Antibody substitutions at an acidic site on a Bacteroidota carrier domain

This site asks an antibody to cover glutamates and aspartates, which are costly to remove from water without polar partners, while also fitting nearby hydrophobic side chains and exposed loop backbone. The target is a carrier domain-containing protein from Bacteroidota, and the binder is an antibody Fv. All structures and binding outcomes here come from computation, and none has been measured.

Target sequence: MDILNLIYESIDEINLDLESGKQIEKREDAILFGANSNLDSMGLVNLITIVEQKIEDITGEFISIADERAMSMEYNPFSDVSSLKKHVEMLLDENKN

Starting Fv: VH: QVQLVQSGAEVKKPGSSVKVSCKASGYTSSDYAIHWVRQAPGQGLEWMGWIAPAEDTTQYNEKFKGRVTITADKSTSTAYMELSSLRSEDTAVYYCARRYSGVMYWGQGTTVTVSS VL: DIQMTQSPSSLSASVGDRVTITCKASQNIDLYLAWYQQKPGKAPKSLISSKNTLVSGVPSRFSGSGSGTDFTLTISSLQPEDFATYFCQQHRSYPRTFGQGTKVEIK

Here is the predicted structure of the unmutated complex.
């Protein structure tokens, strides 16, 4: 499964509801959360929900991307696309055993 | 729109096997997972397992692991569930279901009756 | 396995009544619970997806609430087409498990 492409497809869905000047770019360093992000807290939650849904739709596997561990980490796994991709990959690897 | 069409009702004897088909149609690809769920008469729903064709993986409820085999044919967008060593307790309606955008879409159900 | 316990197993109600059905998980499932409606002889139909999200096309009189282990499906004003059996289902862990169902009947 191509996690990066799955995140980009999730961004496409979020972008349908955003003004053209506020849309999230589909690139690995695109900012998702923080002072320079076009997403507010609700927008980030919506993106995470779509990513979780797409993973379960395709694999049958459920993972919780925004669980308590993600909220308590010393770095923010949601800051950009690259960080989110690595976090999702880590969670999927753990779910396999 | 997602539609799942299952094979017709079956009457089986104890000790035999049954294979139920589930053909997916609509815009969803053959890459999406297919779940199998059964419902005995007057009873609740029981998850049997799933196949994820994109990952070429299956997972089974341990209750059925020795008796259930779930397969898929991506070229026909058809999933199959085979239950072996049938007993009267296996009399149920068998459903396939596919999750899309967080929503489960269900087949019409296949009644399997196991009687001697 | 996570056990899902629904209450009540059946209830009788009149058109216009507020109906509340509860579902309790034996372990924390966060917000990953779905609700289904099933009419006799028919396949289940999705009502509420995870995070208490109303499925598109489902009337707004249906709502889900709760998290962790305690969840509620509410029908704010029961309609004739709502007489059915309702199931909860967790999708946090394998195996996926369902509640035993709640039959809503005409009083």
């Amino acid at each position: 499964m191509d996690i990066l492409n799955l995140i980009y497809e999730s961004i496409d869905e979020i972008n349908l509801d955003l003004e053209s000047g506020k849309q999230i770019e589909k690139r690995e360093d695109a900012i998702l959360f923080g002072a320079n992000s076009n997403l507010d807290s609700m927008g980030l939650v919506n993106l995470i929900t779509i990513v979780e849904q797409k993973i379960e739709d395709i694999t049958g596997e459920f993972i919780s991307i925004a669980d308590e561990r993600a909220m308590s980490m010393e770095y923010n796994p949601f800051s950009d696309v690259s960080s989110l991709k690595k976090h999702v990959e880590m969670l999927l690897d753990e779910n396999k055993n | 729109q997602v539609q799942l069409v299952q094979s017709g009702a079956e009457v089986k004897k104890p000790g035999s096997s049954v294979k139920v088909s589930c053909k997916a149609s609509g815009y969803t690809s053959s890459d999406y997972a297919i779940h199998w769920v059964r419902q005995a008469p007057g009873q609740g729903l029981e998850w049997m397992g799933w196949i994820a064709p994109a990952e070429d993986t299956t997972q089974y409820n341990e209750k059925f692991k020795g008796r259930v085999t779930i397969t898929a044919d991506k070229s026909t967008s058809t999933a199959y569930m085979e239950l072996s060593s049938l007993r009267s307790e296996d009399t149920a309606v068998y459903y396939c279901a596919r999750r899309y955008s967080g929503v489960m879409y269900w087949g019409q159900g296949t009644t399997v009756t196991v009687s001697s | 396995d996570i056990q899902m316990t629904q209450s009540p197993s059946s209830l009788s109600a009149s058109v216009g009544d507020r109906v509340t059905i509860t579902c309790k998980a034996s372990q924390n499932i966060d917000l990953y619970l779905a609700w289904y409606q099933q009419k006799p002889g028919k396949a289940p139909k999705s009502l509420i997806s995870s995070k208490n999200t109303l499925v598109s096309g489902v009337p707004s009189r249906f709502s889900g609430s709760g998290s962790g282990t305690d969840f509620t499906l509410t029908i704010s004003s029961l309609q004739p087409e709502d007489f059915a059996t309702y199931f909860c289902q967790q999708h946090r862990s394998y195996p996926r498990t369902f509640g035993q169902g709640t039959k809503v009947e005409i009083k």

Antibody residues are marked HC (heavy chain) or LC (light chain), and unmarked residues belong to the target. Numbering runs sequentially along each chain.

Mutant 1. We begin with E to M at HC position 55, in CDR-H2, and S to D at HC position 101, in CDR-H3. Computed binding is about level, so the starting design remains the running best. Methionine trades a hydrogen bond to the M1 backbone for packing against that residue. Aspartate keeps the main-chain bond to D57 but sits near the like charges of E13 and D57, with no evident net cost.

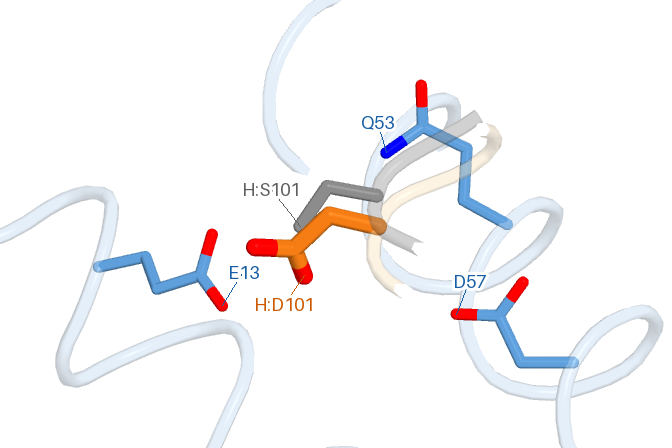
S to D at HC position 101, with the old side chain gray, the new one orange, and target E13, Q53 and D57 blue. Throughout, dashed lines are the polar contacts of just the one model drawn; the text counts only contacts that most of the models share.

Mutant 2. Within CDR-H3, R to T at HC position 99 and S to R at HC position 101 give a large predicted gain, and both are carried forward. Threonine gives up salt bridges to E56 and D57 but still touches E56 and hydrogen-bonds to D57. The new arginine pairs with E13, lies against I50 and hydrogen-bonds to Q53. HC Y100 gains a backbone bond to D57, while LC H91 loses its bond to E56. Moving the positive charge plausibly engages more helical surface, though neither substitution is isolated.

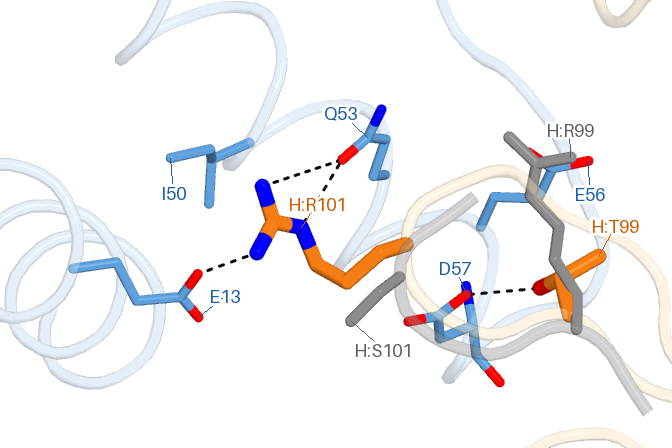
R to T at HC position 99 and S to R at HC position 101, with target E13, I50, Q53, E56 and D57.

Mutant 3. With S to W at LC position 50 and K to Q at LC position 51, in CDR-L2, computed binding goes down sharply. Both original residues touch F62, and the lysine also forms a salt bridge with E52 and a hydrogen bond with S64. The mutant cannot be placed reliably, so crowding and lost charge pairing are only possible explanations.

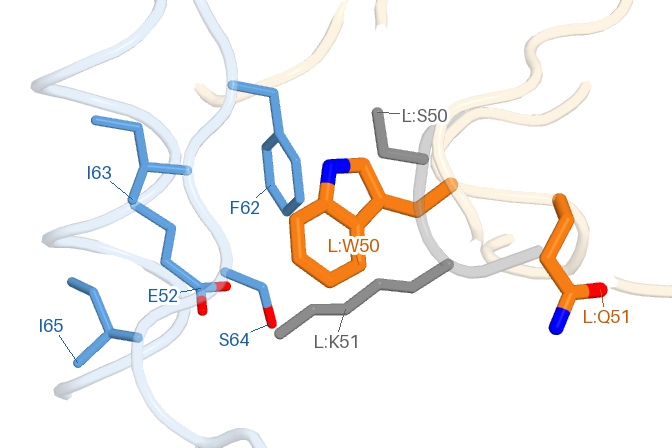
S to W at LC position 50 and K to Q at LC position 51, overlaid on the earlier pose near target E52, F62 and S64.

Mutant 4. On its own, E to M at HC position 55 leaves predicted affinity essentially unchanged and is not kept. Packing against T59 replaces the hydrogen bond to the M1 backbone, apparently an even exchange.

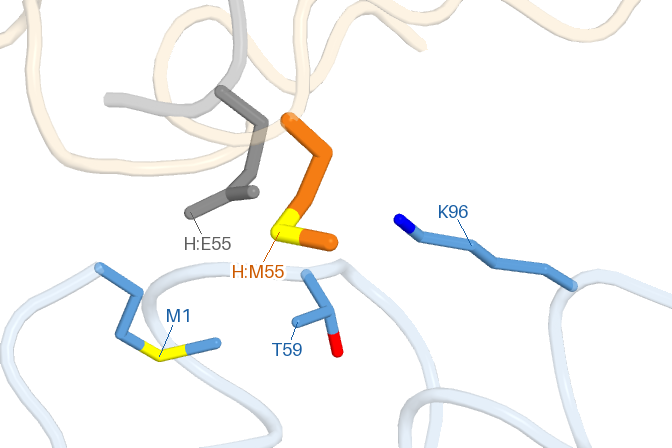
E to M at HC position 55, with target M1, T59 and K96.

Mutant 5. Combining H to G at HC position 35, in CDR-H1, with A to I at HC position 52, in CDR-H2, is inferior by the score. Glycine loses the histidine's contact with G60, while isoleucine touches T59 as alanine does. HC A33 gains a backbone bond to I58, but HC R101 leaves I50. Either substitution might shift how the loops sit.

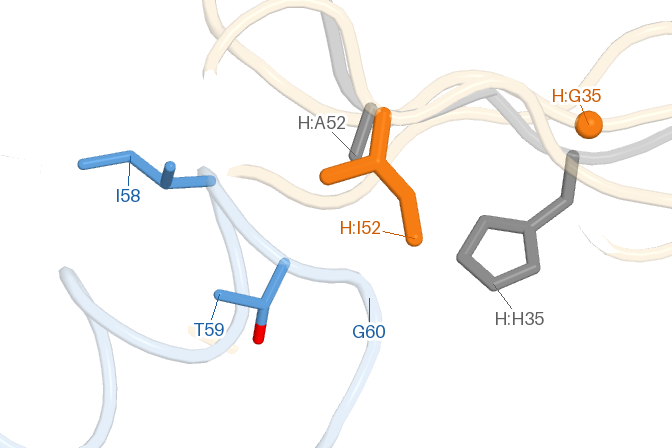
H to G at HC position 35 and A to I at HC position 52, with target I58, T59 and G60.

Mutant 6. In CDR-L1, Y to R at LC position 32 makes little difference to computed binding and is set aside. Both side chains rest against F62, suggesting that this contact does not require an aromatic partner.

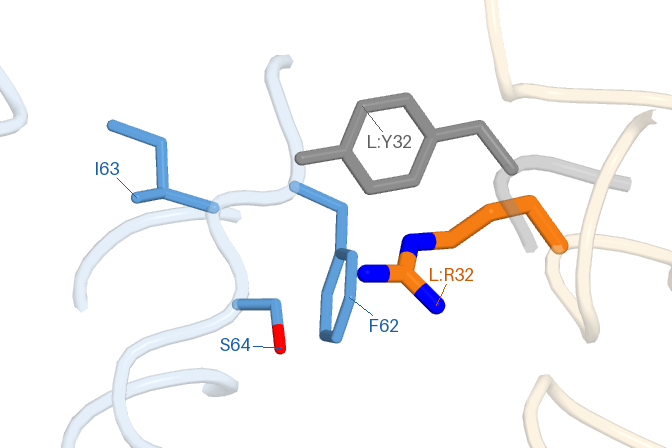
Y to R at LC position 32, with target F62, I63 and S64.

Mutant 7. T to R at HC position 99, together with H to R at LC position 91 in CDR-L3, brings a large predicted loss. In the running best, threonine meets E56 and D57 and histidine touches F62, but the mutant has no dependable pose. The starting design accommodates HC R99, so the trouble may be LC R91 or the accumulation of bulky positive side chains.

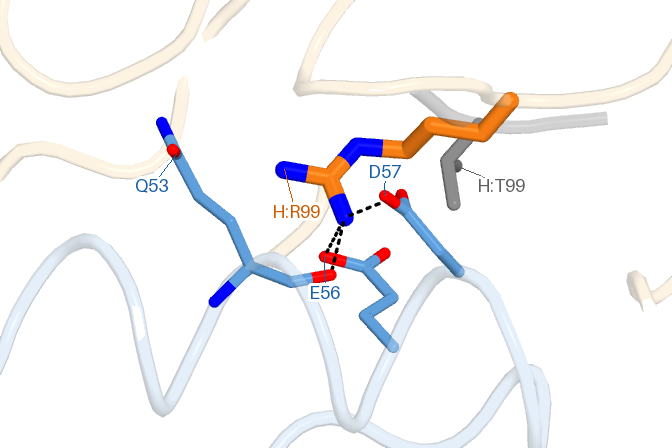
T to R at HC position 99, with target Q53, E56 and D57.

Mutant 8. After H to T at HC position 35 and R to Y at HC position 101, predicted affinity holds steady, and the running best stands. Threonine loses the G60 contact. Tyrosine replaces the E13 salt bridge with hydrogen bonds to E13 and K54, and HC G102 adds a backbone bond to D57, which may compensate.

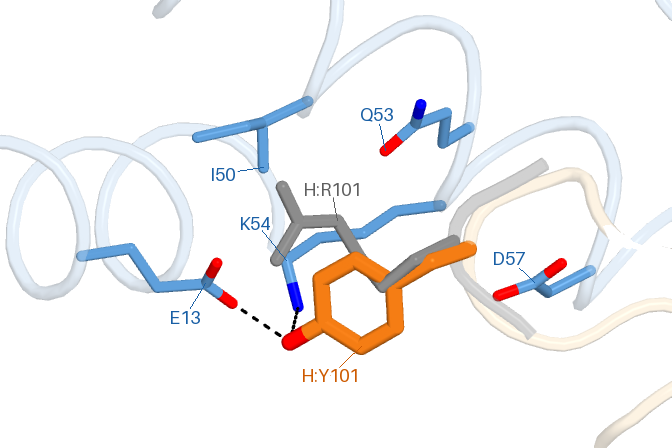
R to Y at HC position 101, with target E13, Q53, K54 and D57.

Mutant 9. For A to E at HC position 33, in CDR-H1, predicted affinity is far lower. Alanine bonds to D57 backbone to backbone, a close approach that probably leaves little room for a longer, acidic side chain. No trustworthy pose is available to confirm this.

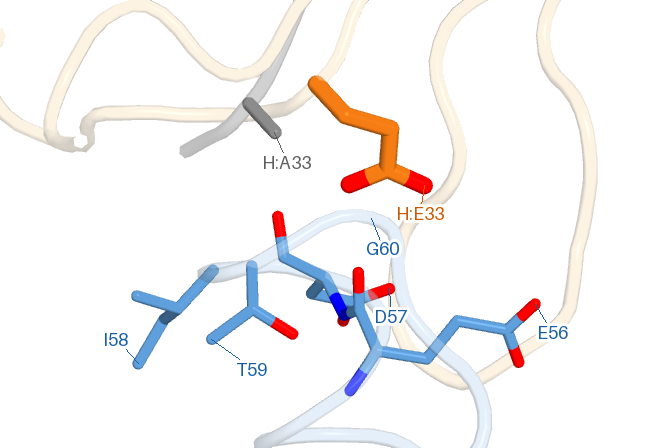
A to E at HC position 33, with target E56 through G60.

Mutant 10. With R to N at HC position 101 and K to Y at LC position 51, the modelled interface deteriorates greatly. The salt bridges to E13 and E52 both disappear. Asparagine still hydrogen-bonds to E13 and K54, much like HC Y101 in mutant 8, whereas LC Y51 finds no stable contact. That casts suspicion on losing the lysine, although asparagine also forfeits the arginine's packing.

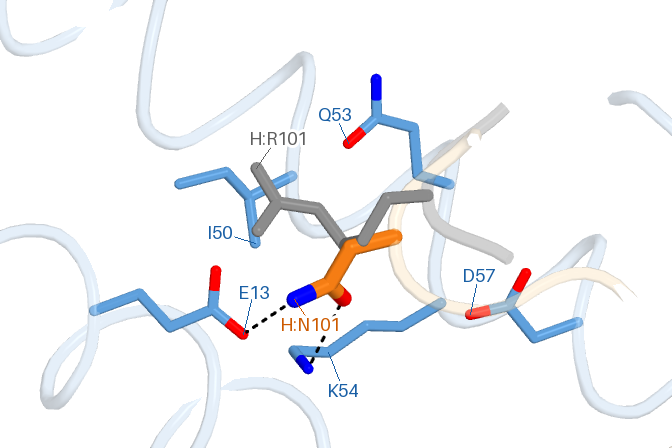
R to N at HC position 101, with target E13, I50, K54 and D57.

Mutant 11. R to G at HC position 101 and G to R at HC position 102 move the arginine one step along CDR-H3, and computed binding goes down. In its new place it only leans on Q53, leaving the E13 salt bridge and I50 contact unreplaced. HC T99 also loses its D57 bond, and HC Y32 its I58 contact. Net charge is unchanged, so placement seems to matter.

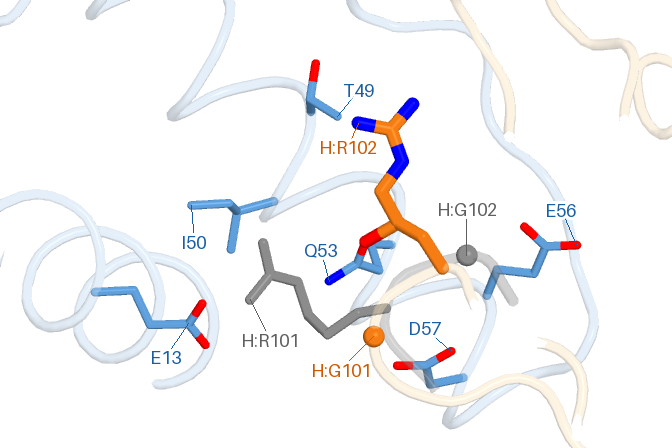
R to G at HC position 101 and G to R at HC position 102, with target E13, I50, Q53 and D57.

Mutant 12. In CDR-L3, Y to N at LC position 94 is superior by the score and joins the running best. Tyrosine packs against and hydrogen-bonds to E61, which asparagine only grazes, but LC H91 recovers its hydrogen bond to E56. The benefit may be indirect, with a smaller residue letting the loop settle.

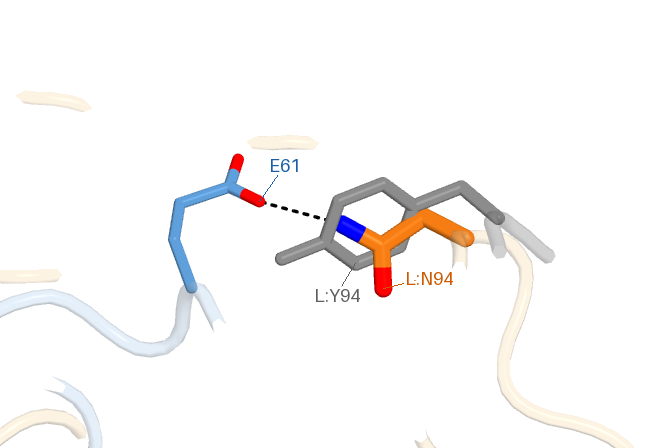
Y to N at LC position 94 near target E61, with the old binder overlaid on the new pose.

Mutant 13. Taken alone, R to Y at HC position 101 leaves computed binding about the same, and arginine stays. Tyrosine hydrogen-bonds to E13 and K54 and packs against both and I50, while HC G102 again bonds to D57. A large side chain with a polar tip can apparently stand in for the salt bridge.

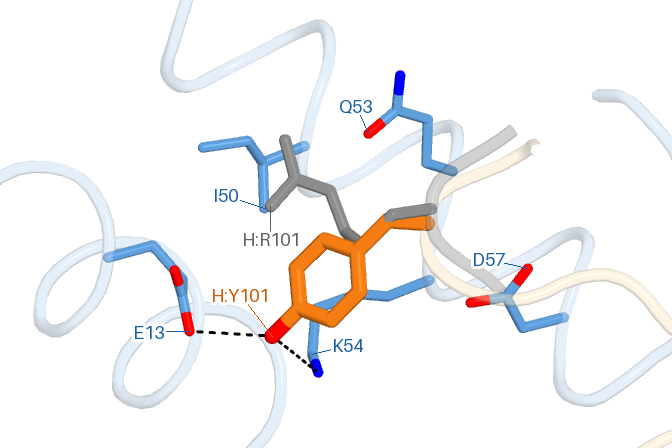
R to Y at HC position 101, with target E13, I50, K54 and D57.

Mutant 14. With Y to D at HC position 100, in CDR-H3, and Y to N at LC position 32, the modelled interface improves, and both are kept. Asparagine preserves the F62 contact. Aspartate puts a like charge near D57, which the tyrosine hardly reaches, so the direct contacts do not explain the gain. New packing of HC R101 against E13 and K54 may contribute.

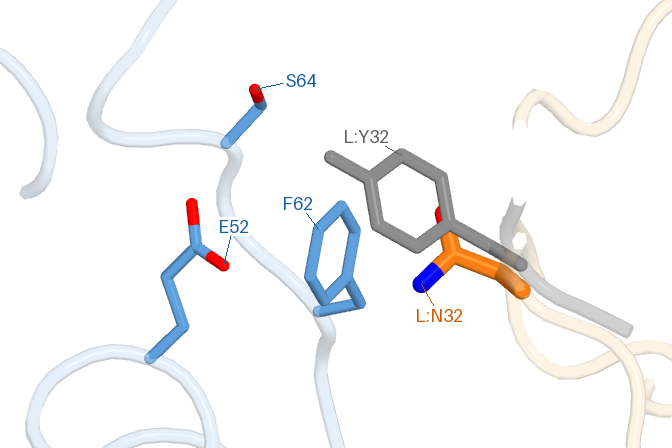
Y to N at LC position 32, with target E52, F62 and S64.

Mutant 15. W to K at HC position 50, in CDR-H2, plus R to Y at HC position 101 is roughly a tie by the score, and neither is adopted. Tryptophan covers T59 through E61 and bonds to the G60 backbone. Lysine touches G60, bonds to the T59 backbone and pairs with E61, perhaps offsetting the lost packing. Tyrosine again exchanges the E13 salt bridge for hydrogen bonds.

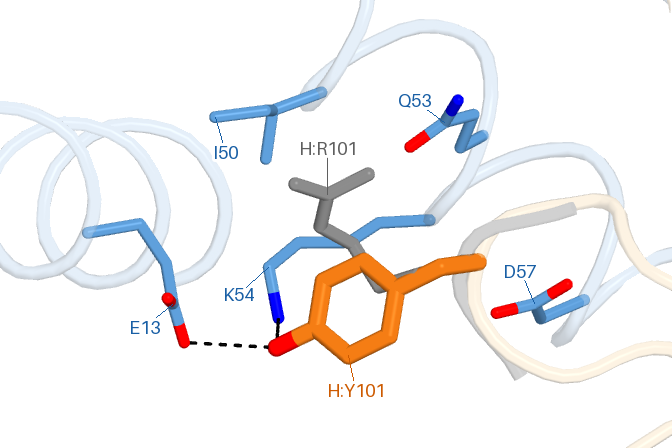
R to Y at HC position 101, with target E13, Q53, K54 and D57.

Mutant 16. S to D at LC position 50 produces a large predicted loss. Serine just brushes Q53, whereas aspartate lies against F62. Meanwhile LC R92 loses F62, and HC Y32 loses D57 and I58. A carboxylate beside an aromatic ring on an acidic surface plausibly unsettles both chains.

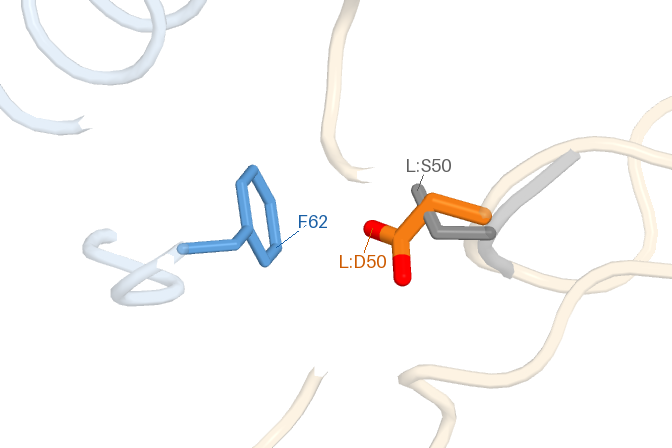
S to D at LC position 50 near target F62, with the old binder overlaid on the new pose.

The overall best is mutant 14, carrying HC T99, D100 and R101 with LC N32 and N94. Its predicted affinity is far higher than the starting design's, and its interface is modelled with confidence.

Final Fv: VH: QVQLVQSGAEVKKPGSSVKVSCKASGYTSSDYAIHWVRQAPGQGLEWMGWIAPAEDTTQYNEKFKGRVTITADKSTSTAYMELSSLRSEDTAVYYCARTDRGVMYWGQGTTVTVSS VL: DIQMTQSPSSLSASVGDRVTITCKASQNIDLNLAWYQQKPGKAPKSLISSKNTLVSGVPSRFSGSGSGTDFTLTISSLQPEDFATYFCQQHRSNPRTFGQGTKVEIK

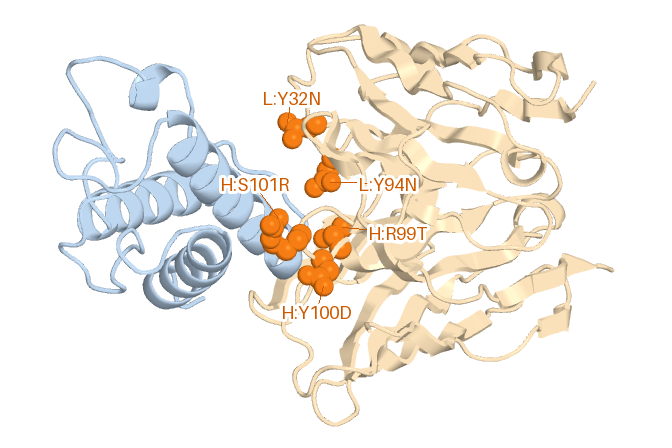
The final complex, with the target pale blue, the binder pale orange and side chains that differ from the start as orange spheres.

The predictions favor well-placed partners for the target's acids. HC position 101 suits a large side chain that packs along the helical surface and bonds to E13, with arginine and tyrosine about equal. D57 is met by HC T99 and the backbone of the small HC A33, E52 by the positive LC K51, and E56 by LC H91 and LC R96. On the target loop, HC W50 covers G60 and E61, although lysine is tolerated alongside HC Y101, and LC R92 and LC N32 touch F62. Asparagine is preferred to tyrosine at LC position 94, while HC D100 and LC N32 are supported only as a pair.

The predictions disfavor acids at HC position 33 and LC position 50, and shifting the arginine to HC position 102. Paired substitutions also argue, less specifically, against replacing LC K51, combining HC R99 with LC R91, or combining HC G35 with HC I52. On this acidic site, where a charge sits appears to matter more than how much positive charge the antibody carries.